The target is ThiS, a small bacterial sulfur carrier protein involved in thiamine biosynthesis.

Target sequence: MRIELNDEAMQCVEGVSAAQLLAQLKLDRPGTALAVNQTILPRSQWPDYTLQEGDSLLLFQVIAGG

Starting antibody Fv: VH: EVQLVQSGAEVKKPGESLKISCKGSGYRFSHHRVGWVRQMPGKGLEWMGDIFALIDESYYSEKFKVQVTISADKSISTAYLQWSSLKASDTAMYYCARRLSGLIFMFDYWGQGTLVTVSS VL: DIVMTQTPLSLSVTPGQPASISCRSSQSLVDDDGDILLHWYLQKPGQSPQLLIYEGSNRFEGVPDRFSGSGSGTDFTLKISRVEAEDVGVYYCMQTIQSPYTFGQGTKVEIK

The predicted pose of the binder on its target:
């Protein structure tokens, strides 16, 4: 399955959740936020969101000092 | 190709307002923060603040927090730096710069600069 | 605020000779993941700054391999193995480990 993460194309396993993918990549750090297809996905919903073919993920730092 | 194009040079008097612009192209503008950097004549570089247009979140150096407003209009891929009342000490070159991706912080592409001259 | 101190402030180099610029920070620039949040920029005369080296030692796209960055903690070095005429300008280090993000005062490199 093909997706984008921070504008970089990548392959991931079909059926993977946003939480699972970010944990595998070690990107599930505190103080980060996720937008999927330009819409904020709250952190509490990461485990329940199954990634879809062509999803555009933007992972970014929430401001807490810079 | 990634480009940041800034508005033209400005000559202003003390007390006047000013809004300068930085238009990004060749990338997804809302996916990157845009920062503003001041260079006073003959001096080094000072980070002023930045904005993340996706969520309309601006963040300021404490030094500049009450002196300027940073904003963006993502529908036209443009960031702004504005003063409500210019001072002679605001005379400087102002650069905008794109921050690489949401997690990695450094400025990879810079605008050409906007010279602001404030004098009587 | 993190103070970034560059030495020398000015450097005059014979073409083809090496140059070395030091940057010292008042606090460690290594984060909890071991990443070095120190970057190097060049401002050529009349131009905007351009990125040379990011995260201590990584060359940005299109930057010649005669530029290299090294160091960790509070002491960092930018080296130019063979200075060329196009390398003239002011070099800045920048830290991004904590706000406000700060630059060194700059090192002017000239050809002799």
């Amino acid at each position: 399955m093909r997706i984008e993460l921070n504008d970089e194309a990548m392959q991931c396993v079909e059926g993977v959740s946003a939480a699972q993918l970010l944990a595998q990549l070690k990107l599930d750090r505190p103080g980060t936020a996720l937008a999927v297809n330009q819409t904020i996905l709250p952190r509490s919903q990461w485990p329940d969101y199954t990634l879809q073919e062509g999803d555009s993920l933007l992972l970014f730092q929430v401001i807490a000092g810079g | 190709e990634v480009q940041l194009v800034q508005s033209g040079a400005e000559v202003k008097k003390p007390g006047e307002s000013l809004k300068i612009s930085c238009k990004g192209s060749g990338y997804r503008f809302s996916h990157h923060r845009v920062g503003w950097v001041r260079q006073m004549p003959g001096k080094g570089l000072e980070w002023m603040g930045d904005i993340f247009a996706l969520i309309d979140e601006s963040y300021y150096s404490e030094k500049f927090k009450v002196q300027v407003t940073i904003s963006a209009d993502k529908s036209i891929s443009t960031a702004y730096l504005q003063w409500s009342s210019l001072k002679a000490s605001d005379t400087a070159m102002y650069y905008c710069a794109r921050r690489l991706s949401g997690l990695i912080f450094m400025f990879d592409y810079w605008g050409q600069g906007t010279l602001v001259t404030v004098s009587s | 605020d993190i103070v970034m101190t560059q030495t020398p402030l000015s450097l005059s180099v014979t073409p083809g000779q090496p140059a070395s610029i030091s940057c010292r920070s008042s606090q460690s620039l290594v984060d909890d993941d071991g990443d070095i949040l120190l970057h190097w920029y060049l401002q050529k005369p009349g131009q905007s700054p351009q990125l040379l080296i990011y995260e201590g030692s990584n060359r940005f796209e299109g930057v010649p391999d005669r530029f290299s960055g090294s160091g960790s903690g509070t002491d960092f070095t930018l080296k130019i193995s063979r200075v060329e005429a196009e390398d003239v300008g002011v070099y800045y280090c920048m830290q991004t480990i904590q706000s406000p993000y700060t630059f060194g005062q700059g090192t002017k490199v000239e050809i002799k």

The site combines a hydrophobic strand (L58, L59, F60), the tail running from Q61 to G66, an acidic pair (E4, D7) and a loop bearing R29. Binder residues carry H: for the heavy chain or L: for the light chain, while target residues have no prefix. Numbering is sequential along each chain and follows no antibody scheme. All structures and outcomes here are computed, so every verdict on binding is a prediction.

## Design 1

What happens when H:G102A and L:D33F enter the starting design together?

The modelled interface improves, and both mutations are carried forward. In CDR-H3, glycine only grazes the target, whereas H:A102 rests against L58 and F60 and forms a backbone hydrogen bond with Q61. In CDR-L1, L:F33 trades a salt bridge to R29 for packing against it, and L:D35 takes over the charge pairing. Either mutation could account for the gain.

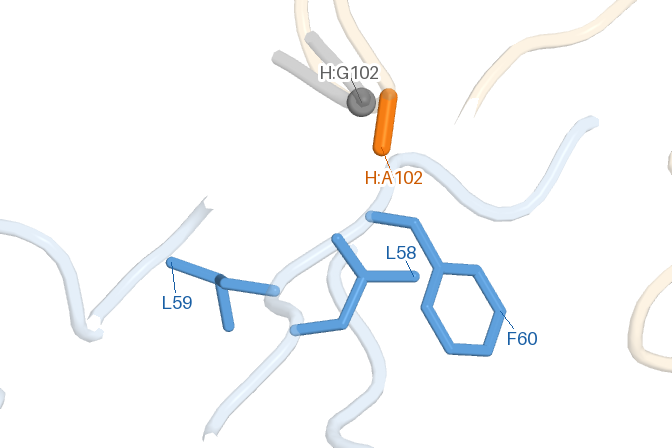
H:G102A, with the old residue in gray, the new side chain in orange and target residues L58, L59 and F60 in blue. Dashes in these pictures mark polar contacts in a single prediction; the discussion ignores those that don't recur across predictions.

## Design 2

How does H:R28K, in CDR-H1, compare with the best design so far?

It leaves the modelled interface about the same and is not kept. Lysine makes salt bridges to E4 and D7 just as arginine does, suggesting that either positive side chain suits this acidic patch.

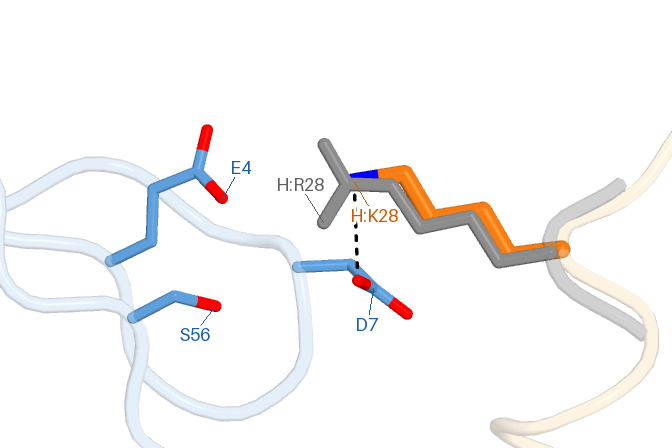
H:R28K beside target residues E4, D7 and S56.

## Design 3

What follows from pairing H:R33K in CDR-H1 with L:F33Y?

The modelled interface holds steady, and neither mutation is adopted. Lysine preserves the hydrogen bond to the Q61 backbone but loses contact with I63, while tyrosine lies against R29 as phenylalanine does. The L:D35 salt bridge also disappears, along with the contacts of H:L54 with Q38 and H:A102 with L58, so these appear dispensable here.

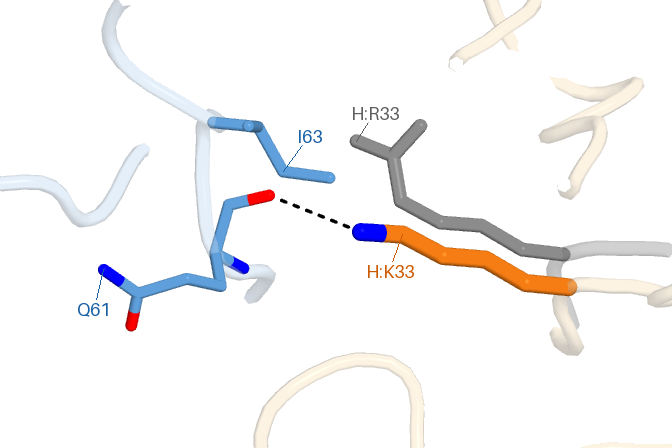
H:R33K with target residues Q61 and I63.

## Design 4

What does an aromatic ring do in CDR-H2 when it arrives as H:I55Y?

The modelled interface deteriorates, so isoleucine stays. Both side chains touch I40 and F60, and the contacts alone do not explain the difference. The larger, more polar tyrosine may fit this hydrophobic spot less comfortably.

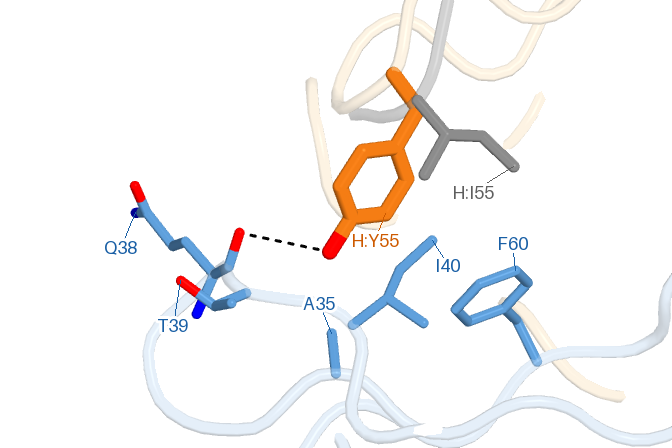
H:I55Y among target residues A35, Q38, T39, I40 and F60.

## Design 5

Does H:S58T, further along CDR-H2, make a difference?

The modelled interface is essentially unchanged, and serine remains. Neither residue makes lasting contact with ThiS, so the added methyl group probably has nothing to engage.

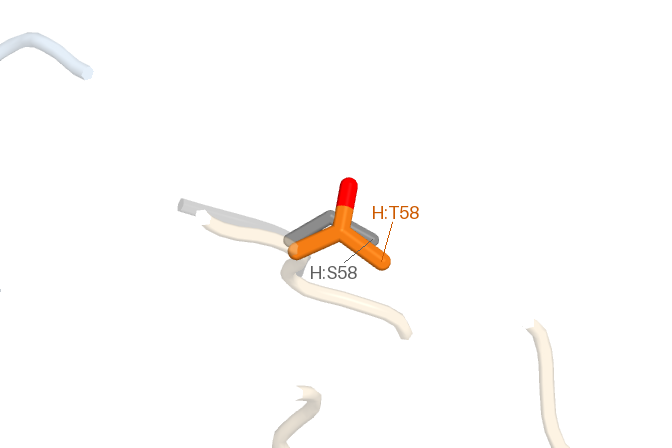
H:S58T, with no target residue near enough to be drawn.

## Design 6

How does the CDR-H2 mutation H:L54F fare?

It improves the modelled interface, giving a new best design so far. Leucine leans on Q38, but phenylalanine also reaches A35, L58 and F60. Covering this hydrophobic surface with a broad ring apparently outweighs the lost contacts of H:I55 with I40 and H:A102 with L58.

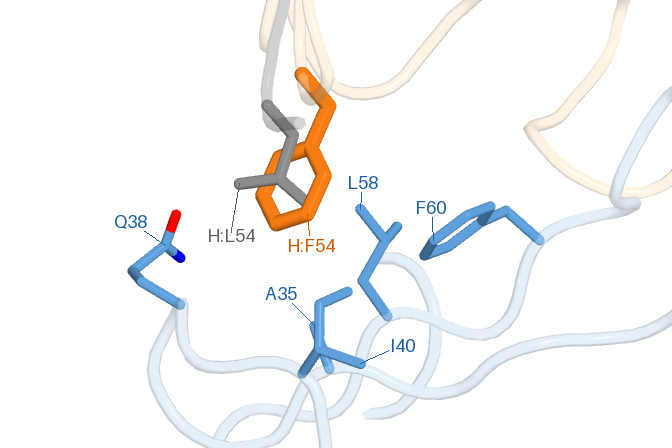
H:L54F among target residues A35, Q38, I40, L58 and F60.

## Design 7

With H:F54 in place, what is the effect of H:R28K?

There is again no real change in the modelled interface, and arginine is retained. This time lysine keeps the salt bridge and packing with D7 but lets go of E4. Bridging both acids therefore seems unnecessary.

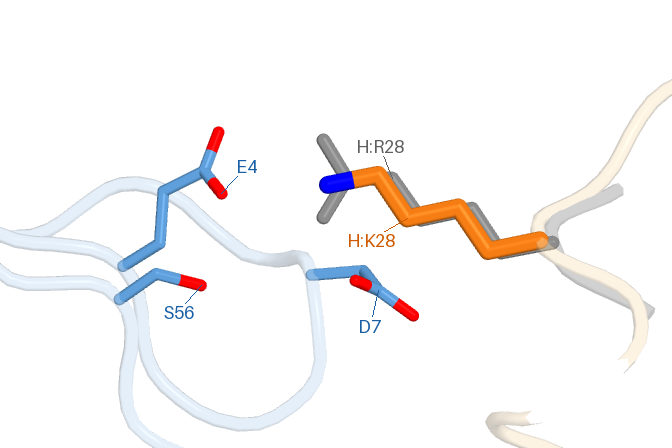
H:R28K near target residues E4, D7 and S56.

## Design 8

What comes of combining H:A102I with L:F33L?

The modelled interface deteriorates sharply, and both are dropped. Isoleucine contacts L59 and F60 but lacks alanine's backbone hydrogen bond to Q61. L:L33 still meets R29, though it misses P30, which the ring reaches in the best design so far. The whole binder shifts, with H:L103 losing F60 and gaining L27, and H:Y59 leaving G66. Extra bulk at H:102 may push the loop out of position, but the light-chain mutation could contribute too.

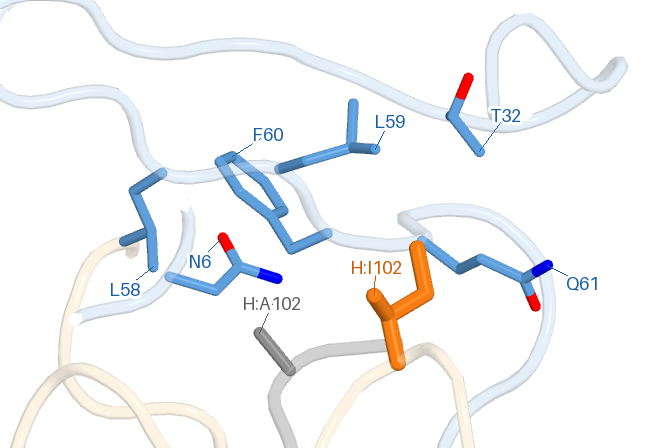
H:A102I with target residues including L58, L59, F60 and Q61.

## Design 9

What happens if H:F105H places a smaller, more polar ring in CDR-H3?

The modelled interface stays much as it is, and the mutation is left behind. Phenylalanine only brushes Q61 and I63, and histidine brushes Q61 alone. Such marginal contact probably makes the choice of ring unimportant.

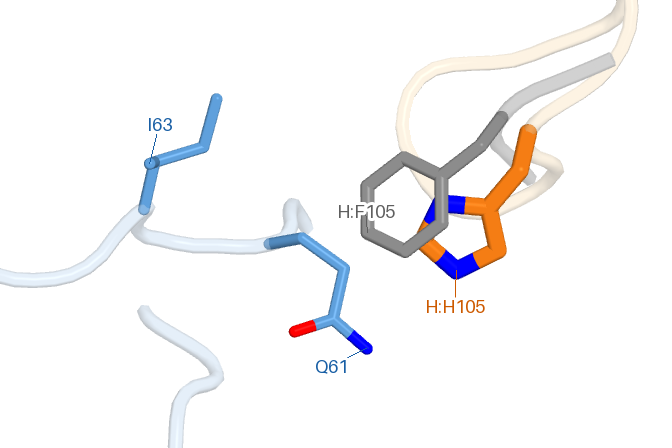
H:F105H next to target residues Q61 and I63.

## Design 10

How does the design respond to H:F54Y and H:Y59W, both in CDR-H2?

Its modelled interface deteriorates, so neither is kept. H:Y54 retains A35, L58 and F60 but loses Q38. Tyrosine at H:59 sits against I63 and G66, whereas tryptophan merely skims A64, G65 and G66. The cost could come from a hydroxyl near hydrophobic surface, a bulky ring ill suited to the tail, or both.

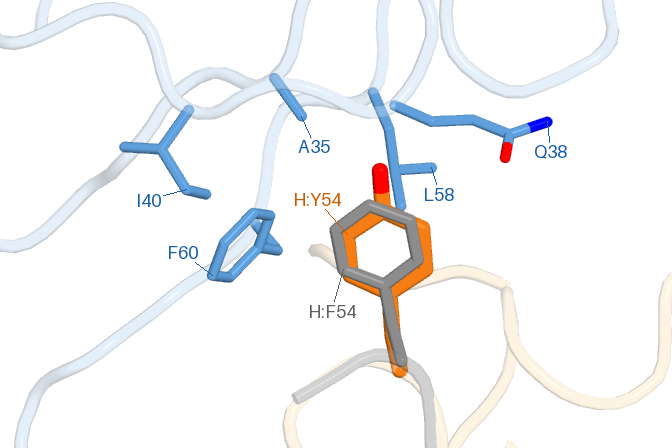
H:F54Y with target residues A35, Q38, I40, L58 and F60.

## Design 11

What does L:F33Y do on its own?

The modelled interface is about level with the best design so far, which keeps phenylalanine. Tyrosine gives up P30 but stays against R29. Aromatic rings often pair well with arginine, which may be why either serves.

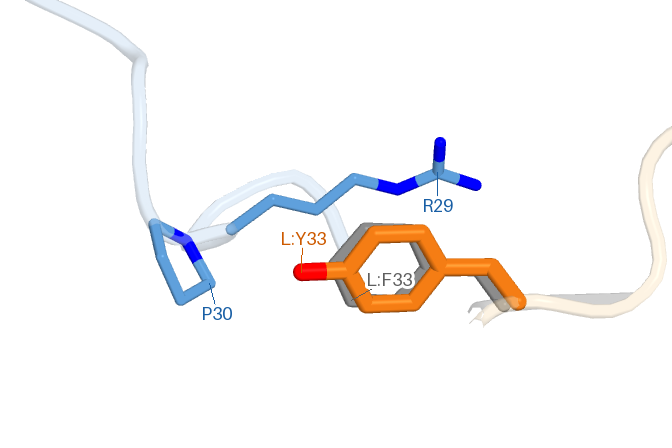
L:F33Y beside target residues R29 and P30.

## Design 12

What is the result of H:R28H together with H:H31S in CDR-H1?

The modelled interface deteriorates greatly, and the pair is discarded. Histidine at H:28, usually uncharged, touches and hydrogen bonds to D7 but forms no salt bridge with it or E4. Serine at H:31 keeps L58 while losing its predecessor's hydrogen bond and packing with D7. A new hydrogen bond from H:H32 to D7 evidently cannot compensate. A looser hold on the acidic patch is the likely cause, though each mutation's share is unknown.

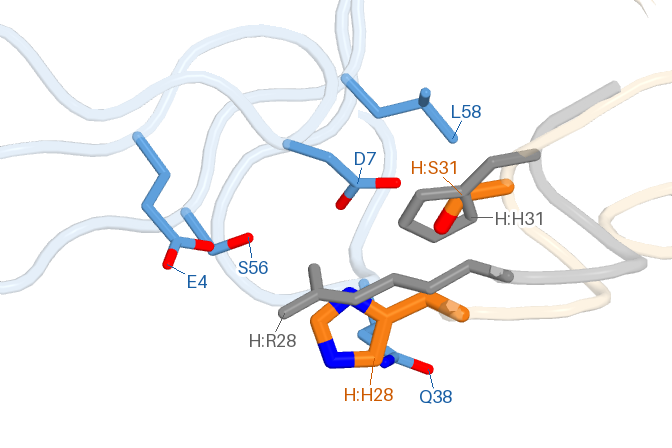
H:R28H and H:H31S with target residues including E4, D7 and L58.

## Design 13

And if the same positions receive H:R28K and H:H31E?

Here the modelled interface deteriorates, and neither mutation goes forward. Lysine maintains the salt bridges to E4 and D7. Glutamate still touches L58, but replaces the hydrogen bond to D7 with a negative charge close to that acid, and H:Y59 loses G66. Since H:R28K alone is neutral, repulsion from H:E31 is the likeliest explanation.

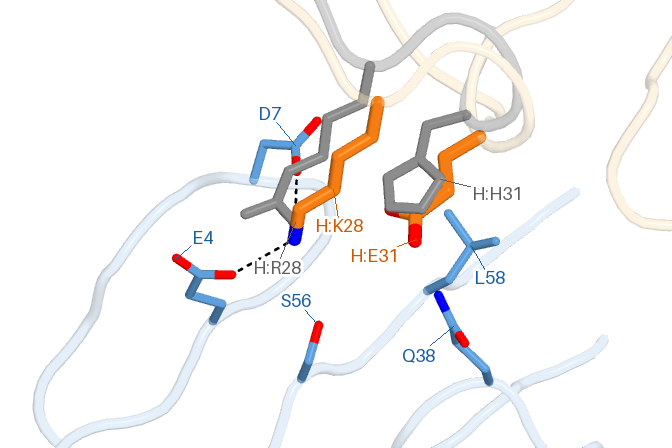
H:R28K and H:H31E with target residues including E4, D7 and L58.

## Design 14

How does H:A102V perform as a single mutation?

With valine the modelled interface deteriorates, so alanine stays. Contact with F60 survives, but the backbone hydrogen bond to Q61 is lost, as it is with isoleucine. A branched side chain plausibly keeps the two backbones from pairing.

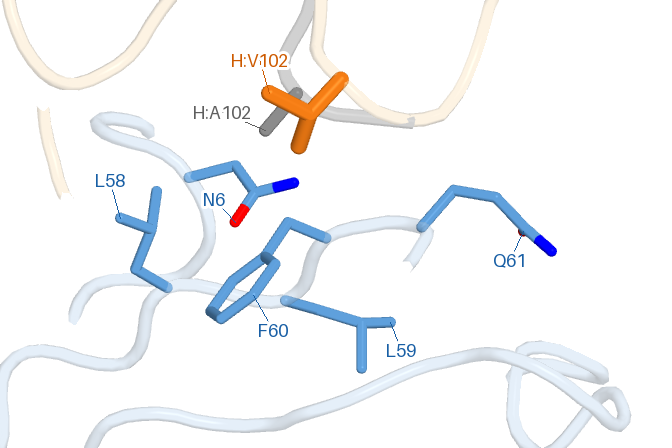
H:A102V near target residues N6, L58, L59, F60 and Q61.

## Design 15

What effect does H:R99H have at the base of CDR-H3?

The modelled interface improves, and the mutation is kept. Arginine makes only glancing contact with I63, and histidine has no consistent partner on the target. Elsewhere, H:Y59 moves from I63 and G66 to A64, and L:Y101 in CDR-L3 gains contact with G65. Direct contacts do not explain the gain, which may come from the target's tail settling differently.

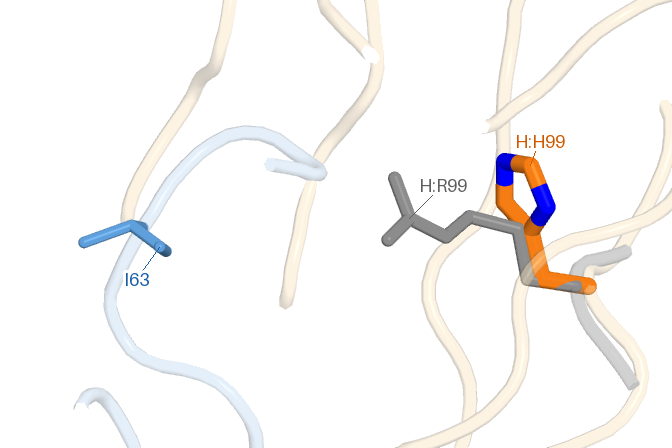
H:R99H with target residue I63.

## What ThiS wants from a binder

Design 15 is the best overall, carrying H:L54F, H:R99H, H:G102A and L:D33F. Its interface is confidently predicted and greatly improved over the starting model.

Its sequence: VH: EVQLVQSGAEVKKPGESLKISCKGSGYRFSHHRVGWVRQMPGKGLEWMGDIFAFIDESYYSEKFKVQVTISADKSISTAYLQWSSLKASDTAMYYCARHLSALIFMFDYWGQGTLVTVSS VL: DIVMTQTPLSLSVTPGQPASISCRSSQSLVDDFGDILLHWYLQKPGQSPQLLIYEGSNRFEGVPDRFSGSGSGTDFTLKISRVEAEDVGVYYCMQTIQSPYTFGQGTKVEIK

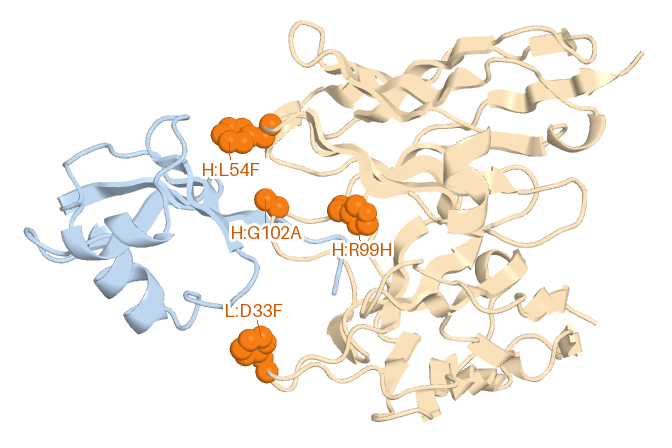
The final complex, with ThiS in pale blue, the binder in pale orange and side chains that differ from the start as orange spheres.

The predictions favor a hydrophobic cluster around F60, built from H:F52, H:F54, H:I55, H:A102 and H:L103. The preferred size depends on the position. Phenylalanine does better than leucine at H:54, where it spreads across A35, Q38, L58 and F60, while isoleucine does better than tyrosine at H:55. At H:102, alanine is the only residue tried that forms the backbone hydrogen bond with Q61, whose backbone H:R33 also engages.

Around this core, the models favor arginine or lysine at H:28 facing the acidic patch, with histidine at H:31 hydrogen bonding to D7. Phenylalanine and tyrosine both suit L:33 against R29. H:Y59 and L:Y101 hold the tail, and histidine is preferred to arginine at H:99.

The predictions argue against branched residues at H:102, tyrosine at H:55 and a negative charge beside D7. They also disfavor H:R28H with H:H31S, and H:F54Y with H:Y59W, although these are judged only as pairs.